Designing a minibinder against a lipoyl-binding domain

How can a helical binder grip a surface that mixes flexible, oily methionines with polar backbone groups? Nonpolar atoms favor burial, while polar ones need new partners when they give up water. This is the problem posed by our target, a lipoyl-binding domain-containing protein from Betaproteobacteria.

Target sequence: MAHFVASPAAHAGEEESEGGKLTAAMPGKVNAVLAKAGETVSKDAPLMVMEAMKMKHAINAPGDGTSSEIFYGVGDQVQEGAPLLTFEAAAV

Starting binder, 86 residues: SRAERELRRRLRRLERLVDNFDPDGEPDDDGEARAQAILSGLQNFQNAINRNPGVSPEIRERYRAARRKAFRKLEAFEERRERAAA

A model of the two together, with the target as the first chain:
Amino acid sequence: MAHFVASPAAHAGEEESEGGKLTAAMPGKVNAVLAKAGETVSKDAPLMVMEAMKMKHAINAPGDGTSSEIFYGVGDQVQEGAPLLTFEAAAV
Amino acid sequence: SRAERELRRRLRRLERLVDNFDPDGEPDDDGEARAQAILSGLQNFQNAINRNPGVSPEIRERYRAARRKAFRKLEAFEERRERAAA
């Protein structure tokens, strides 16, 4: 019996753009979601507030750009490395 | 490379921020603000590394060391904060 694991589709078409994903650097809970899908923001605009070790910290836009997809809502627990949102950086 | 020089500069700043943090200091607003700055710095640097996959292993290892030190200090600080607030 052949056990065909769906091959690890080298998702070359699923581009990991430079402005693609912002990920959690540490485990925590989402305290606020400030980003809105499709909204254009300036560098350093707060996109999300996380709580780690009972201390809040903002996840800020790394540059001018647009948030396109937000994966978590207020109250959600996230693990280190979790994709929090997709961010499309403005072209140079 | 310019990107790597900039990452090294940011890493040194992050390392100083962590090294200068005293987890036994006053659990007041200044201590909390410094702790929050460390958390933000770790988050921002992680994002920078992810955007620069070719960065040297040295930078990655230094970041991991700074991160470990930061978490140890921040956990100690938070435990003291919790007791002071109780």

Nothing here is measured in a lab; structures and outcomes alike are computed.

The binder's second helix lays Ala35, Leu39 and Leu42 against a patch formed by target Met26, Met55 and His57, and continues past target Thr23 and Leu22. Its third helix covers target Met53 and forms salt bridges with target Lys54 and Glu80. Each mutant is made from, and compared with, the parent sequence, meaning the best design so far. Residues belong to the binder unless marked as the target's.

Does Gln43Met help or hurt?

Prediction: It hurts, so the parent sequence stands. Gln43 hydrogen-bonds to the backbone of target Thr23 and Ala25. Methionine still touches target Ala25 and Ile59 but has no amide to make those bonds, which probably explains the loss.

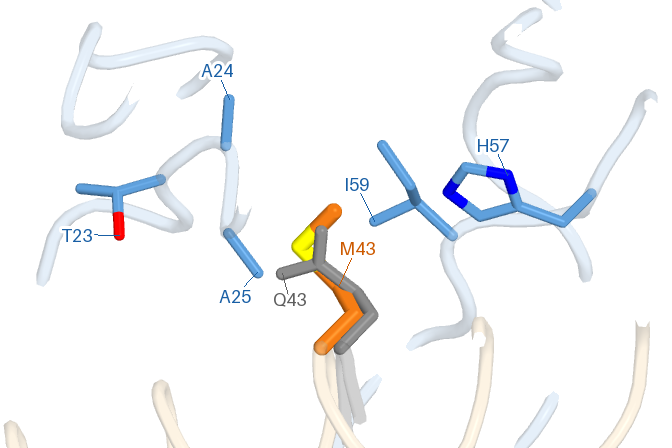
Gln43Met beside target Thr23, Ala25 and Ile59, with the old side chain gray, the new one orange and target residues blue. Throughout, dashed lines are the polar contacts of just the one model drawn; the text follows the consensus of the predictions, so the two can differ.

True or false: Leu39Asn/Gln43Leu/Arg81Tyr/Glu82Gln would cost the binder some binding?

Prediction: True, a great deal, and the mutant is dropped. It has no reliable modelled placement, so only the old contacts offer clues. Leu39's nonpolar packing, Gln43's hydrogen bonds and Glu82's salt bridge to target Lys54 all depend on chemistry that these replacements remove.

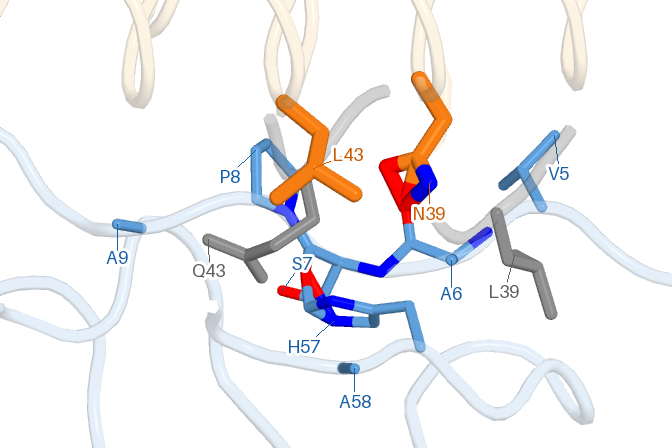
Gln43Leu and Leu39Asn, drawn with target Val5 through Ala9, His57 and Ala58.

Which direction does binding move with Ala35Met/Phe71Tyr/Glu78Met/Arg81Lys?

Prediction: Downward, and the parent sequence stays. Met35 adds target Met53 to its contact with target Met55, while Tyr71 and Met78 keep their predecessors' partners. Gln46 leaves target Ala25, but packing is gained elsewhere, so the contacts do not clearly explain the decline.

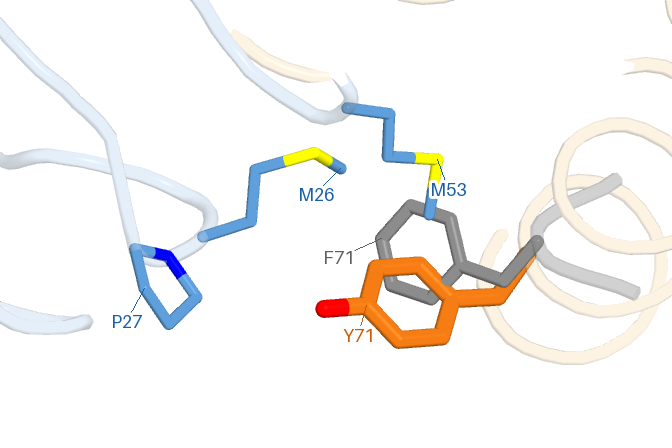
Phe71Tyr with target Met26, Pro27 and Met53.

Would you estimate that Asn50Asp improves, impairs or maintains binding?

Prediction: It likely improves binding, and this mutant becomes the parent sequence. Asp50 keeps asparagine's hydrogen bond to target Thr23, adds bonding to that residue's backbone and rests against target Leu22. A carboxylate accepts hydrogen bonds through both oxygens, which plausibly suits a neighboring hydroxyl and backbone NH. Asn47 and Arg51 also gain bonds to the backbone of target Asn60 and Pro62, respectively.

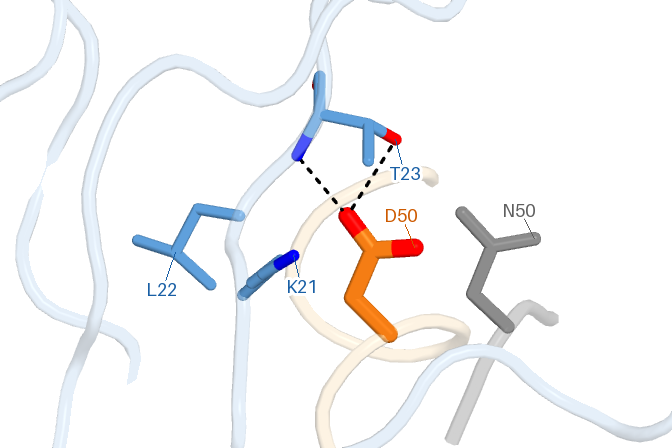
Asn50Asp with target Lys21, Leu22 and Thr23.

Does the Gln36Leu/Val55Ala/Glu78Ala/Arg81Leu mutant still hold onto the target as well as before?

Prediction: Yes, about as well, though it is not carried forward. Binder positions 36, 55 and 81 have little or no contact before or after. Ala78 still reaches target Met53, suggesting that glutamate is dispensable there.

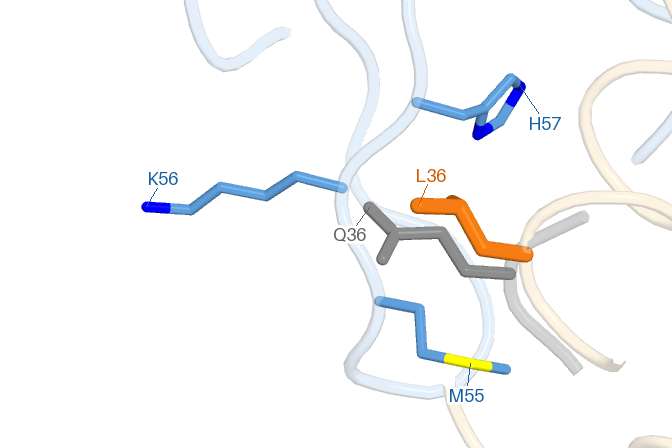
Gln36Leu with target Met55, Lys56 and His57.

Does Ala35Lys/Asn47His/Arg51Asp help or hurt?

Prediction: It hurts badly and is discarded. No trustworthy complex emerges. In the parent sequence, Ala35 meets target Met55, while Asn47 and Arg51 bond to the target's backbone. A charge beside that methionine or the charge reversal near target Pro62 could be responsible, but the effects cannot be separated.

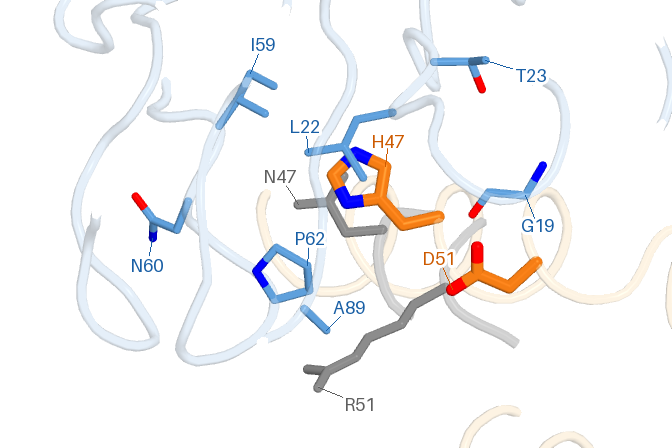
Asn47His and Arg51Asp with target Leu22, Asn60 and Pro62.

True or false: Asp50Phe/Arg67Thr/Leu74Ile/Glu78Lys would cost the binder some of its grip?

Prediction: True, binding weakens, and the parent sequence remains. Phe50 finds nonpolar partners in target Leu22, Pro62 and Phe87 but gives up the hydrogen bonds to target Thr23. Thr67 cannot form the salt bridge to target Glu80, and Gln43 loses its backbone bonds too. The new packing apparently fails to repay these polar losses.

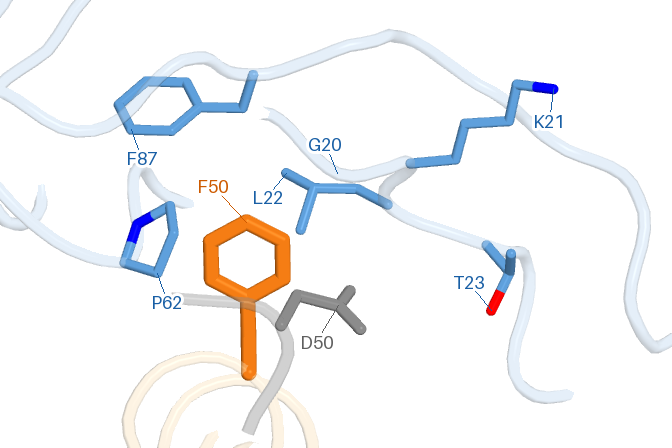
Asp50Phe with target Leu22, Thr23, Pro62 and Phe87.

Which way does binding move with Gln43Asn/Arg67Gln/Glu75Met?

Prediction: Downward, so none is kept. The shorter Asn43 still bonds to the backbone of target Thr23 and Ala25, and Met75 still touches target Met53. Gln67 trades the salt bridge with target Glu80 for a backbone bond to target Ala25. The missing charge pair is a plausible cause, although hydrogen bonds also rearrange along the second helix.

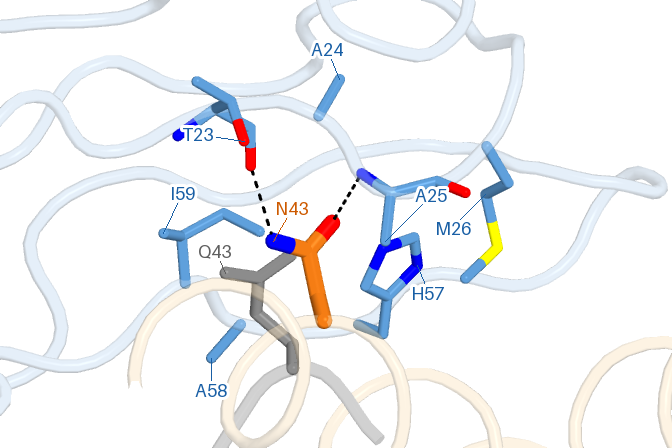
Gln43Asn with target Thr23, Ala24, Ala25 and Ile59.

Would you expect Arg81Pro to improve, impair or maintain binding?

Prediction: It likely maintains binding, and the parent sequence is unchanged. Arg81 only grazes the target, and Pro81 makes no lasting contact. Glu78 takes over from Glu82 in pairing with target Lys54. Proline disrupts helices, but may be tolerated this near the chain's end.

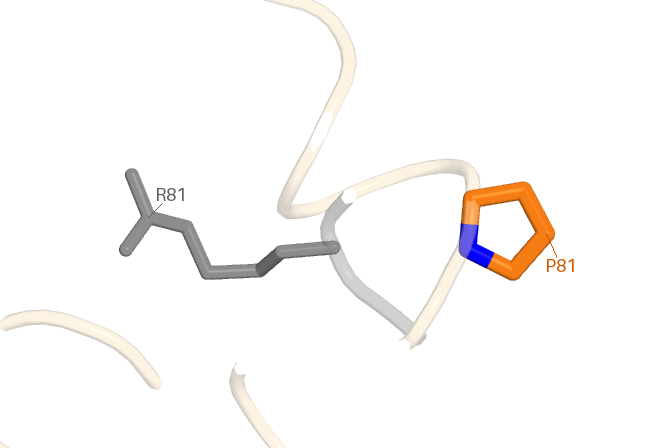
Arg81Pro, with the old binder laid onto the new pose and no target residue near enough to draw.

Does the Leu39Met/Asn47Phe/Gly54Ala/Glu78Ala mutant hold onto the target as well as before?

Prediction: Yes, and even better, making it the new parent sequence. Phe47 gives up a backbone bond to target Asn60 and spreads across target Leu22, Ile59, Pro62 and Leu84. Met39 and Ala78 keep the existing partners, and Ala54 makes no steady contact. Covering that hydrophobic patch with a ring is the most visible explanation, though no mutant isolates it.

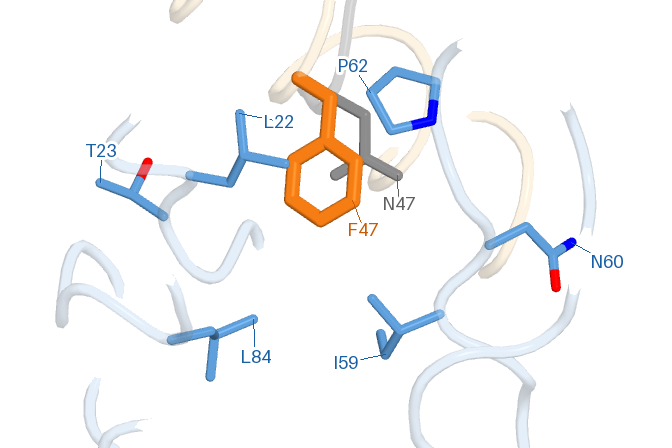
Asn47Phe with target Leu22, Ile59, Pro62 and Leu84.

Does Leu42Ala/Arg51Lys/Leu74Tyr/Ala78Pro help or hurt?

Prediction: It hurts greatly and is set aside. Ala42 falls short of target Met26, and Lys51 loses arginine's hold on target Leu22 and Pro62. Tyr74 and Pro78 move from target Met53 to target Met55. Lost packing probably contributes, and this proline, deeper in the helix than Pro81, may also distort it.

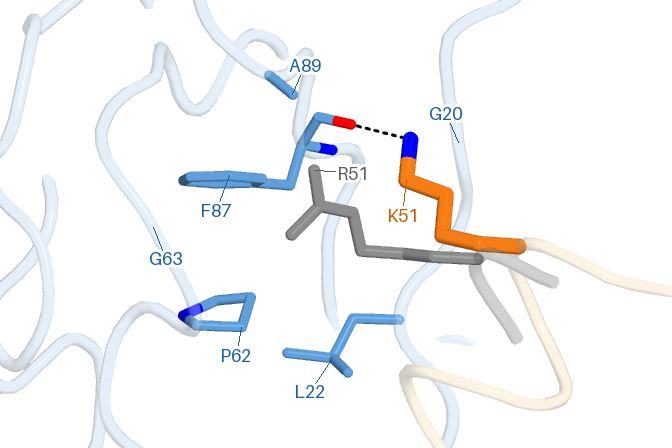
Arg51Lys with target Leu22, Pro62 and Phe87.

True or false: Gln36Asn/Leu42Ile/Gln43Phe/Glu75Gln would cost the binder some binding?

Prediction: True, and the loss is large, so the parent sequence stays. Phe43 packs widely but cannot supply glutamine's hydrogen bonds, and the other new side chains merely brush the target. The binder shifts, pulling Phe47 off target Ile59 and Leu84. A bulky ring at binder position 43 may be what displaces it.

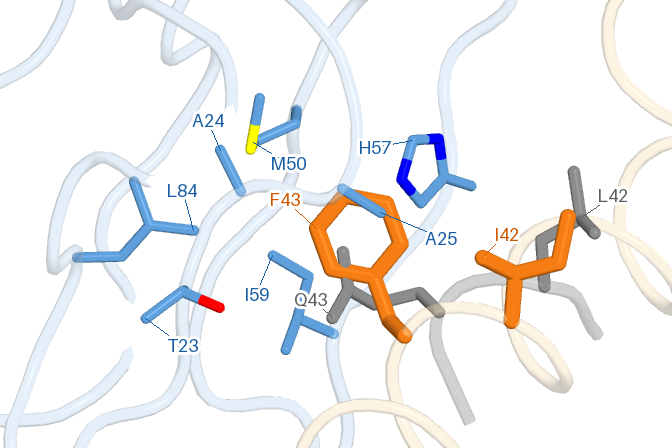
Gln43Phe and Leu42Ile with target Ala24, Ala25, Met50, His57 and Ile59.

Which direction does binding move with Glu32Arg/Ser40His/Arg67Lys/Arg81Leu?

Prediction: Upward, and all four enter the parent sequence. Where serine hardly reaches, His40 lies against target His57 and bonds to the backbone of target Ala58. Lys67 preserves the salt bridge to target Glu80 and adds a backbone bond to target Ala25. Leu81 meets target Met55, while Arg32 has no stable partner. Several small gains may be adding up.

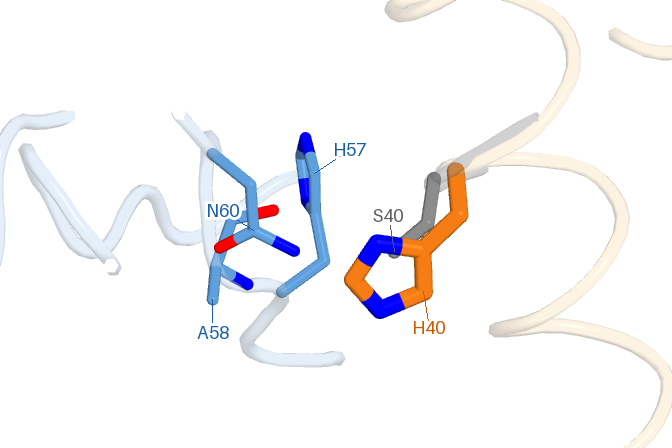
Ser40His with target His57, Ala58 and Asn60.

Would you estimate that His40Met/Leu42Ala/Lys67Gln/Phe71Arg improves, impairs or maintains binding?

Prediction: It likely impairs binding and is not kept. Met40 lacks the bond to target Ala58. Gln67 hydrogen-bonds to target Glu80, while Arg71 takes over the salt bridge but abandons target Met26 and Met53. Ala42 and Met39 also withdraw from target Met26. Although Leu74 moves in, poorer cover of that methionine may matter.

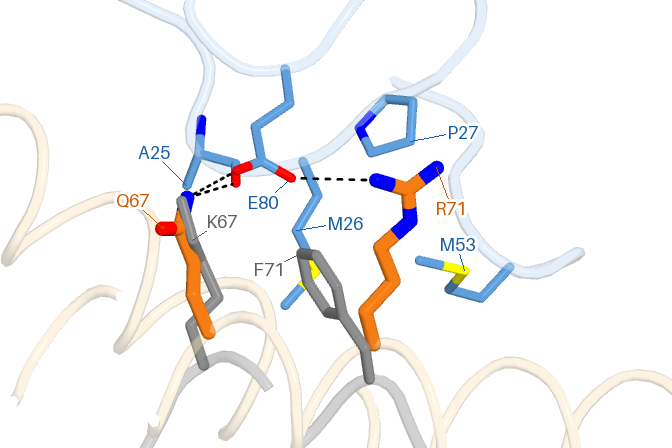
Phe71Arg and Lys67Gln with target Ala25, Met26, Pro27, Met53 and Glu80.

Does the Ala35Thr/Gln43Trp/Lys67Glu/Leu74Ala mutant hold on as well as the parent sequence?

Prediction: No, far less well, and it is dropped. Its position on the target is uncertain, so any explanation rests on the old contacts. Tryptophan may crowd Gln43's site, Glu67 could repel target Glu80, and Ala74 offers target Met53 less surface than leucine does.

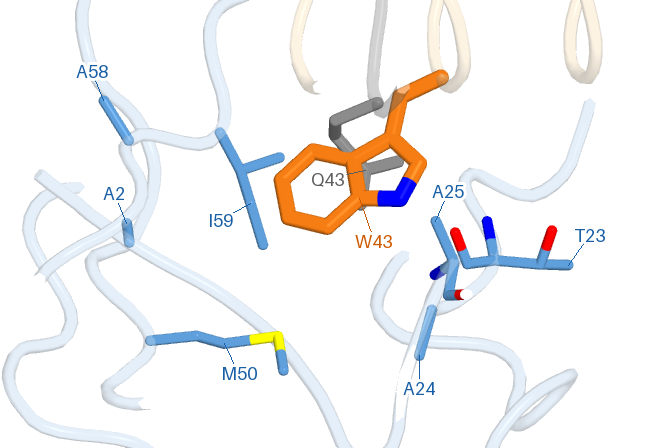
Gln43Trp with target Thr23, Ala25, Met50 and Ile59.

Does Gln36Leu/Arg51Leu/Ala65Val help or hurt?

Prediction: It helps, and all three are kept. Leu36 exchanges a backbone bond to target Lys56 for packing against target Met55 and His57. Leu51 covers target Leu22 and Pro62 without arginine's charge, Val65 makes no steady contact, and Arg68 gains a salt bridge to target Glu80. Better nonpolar matching is a reasonable inference, but Gln36Leu also appears in an earlier neutral mutant, so any benefit from it may depend on its neighbors.

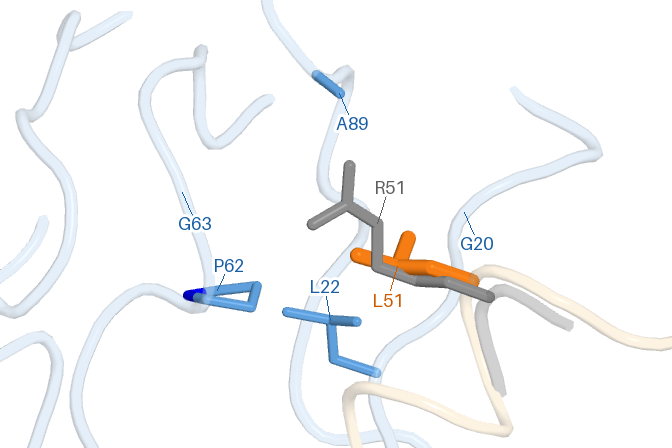
Arg51Leu with target Gly20, Leu22 and Pro62.

This last mutant is the best design overall, with a confidently modelled interface and far better predicted binding than the start.

Final sequence: SRAERELRRRLRRLERLVDNFDPDGEPDDDGRARALAIMHGLQNFQFAIDLNPAVSPEIRERYRVAKRKAFRKLEAFAERLERAAA

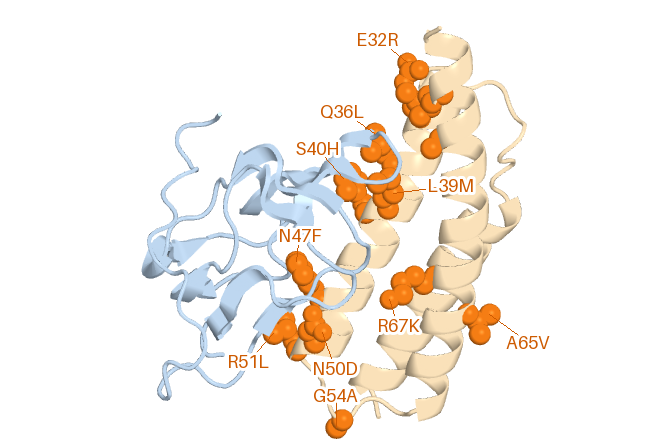
The final complex, with the target pale blue, the binder pale orange and side chains that differ from the start as orange spheres.

What does this target want from a binder? The predictions favor polar anchors set among hydrophobic side chains. Gln43 offers an amide to the backbone of target Thr23 and Ala25, and Asp50 offers a carboxylate to target Thr23; single replacements support both choices. A positive side chain at binder position 67, lysine or arginine, pairs with target Glu80.

Around these anchors, the evidence comes from combined replacements. It favors aromatic Phe47 and aliphatic Leu51 over target Leu22 and Pro62, and His40 beside target His57 and Ala58. Small Ala35 and the larger nonpolar Leu36, Met39, Leu42, Phe71 and Leu74 cover target Met26, Met53 and Met55. Binder position 78 can be as small as alanine, and position 81 is tolerant.

The predictions argue against trading the polar anchors for hydrophobic bulk, removing the positive charge at binder position 67, or shrinking Leu42 and otherwise uncovering the target's methionines.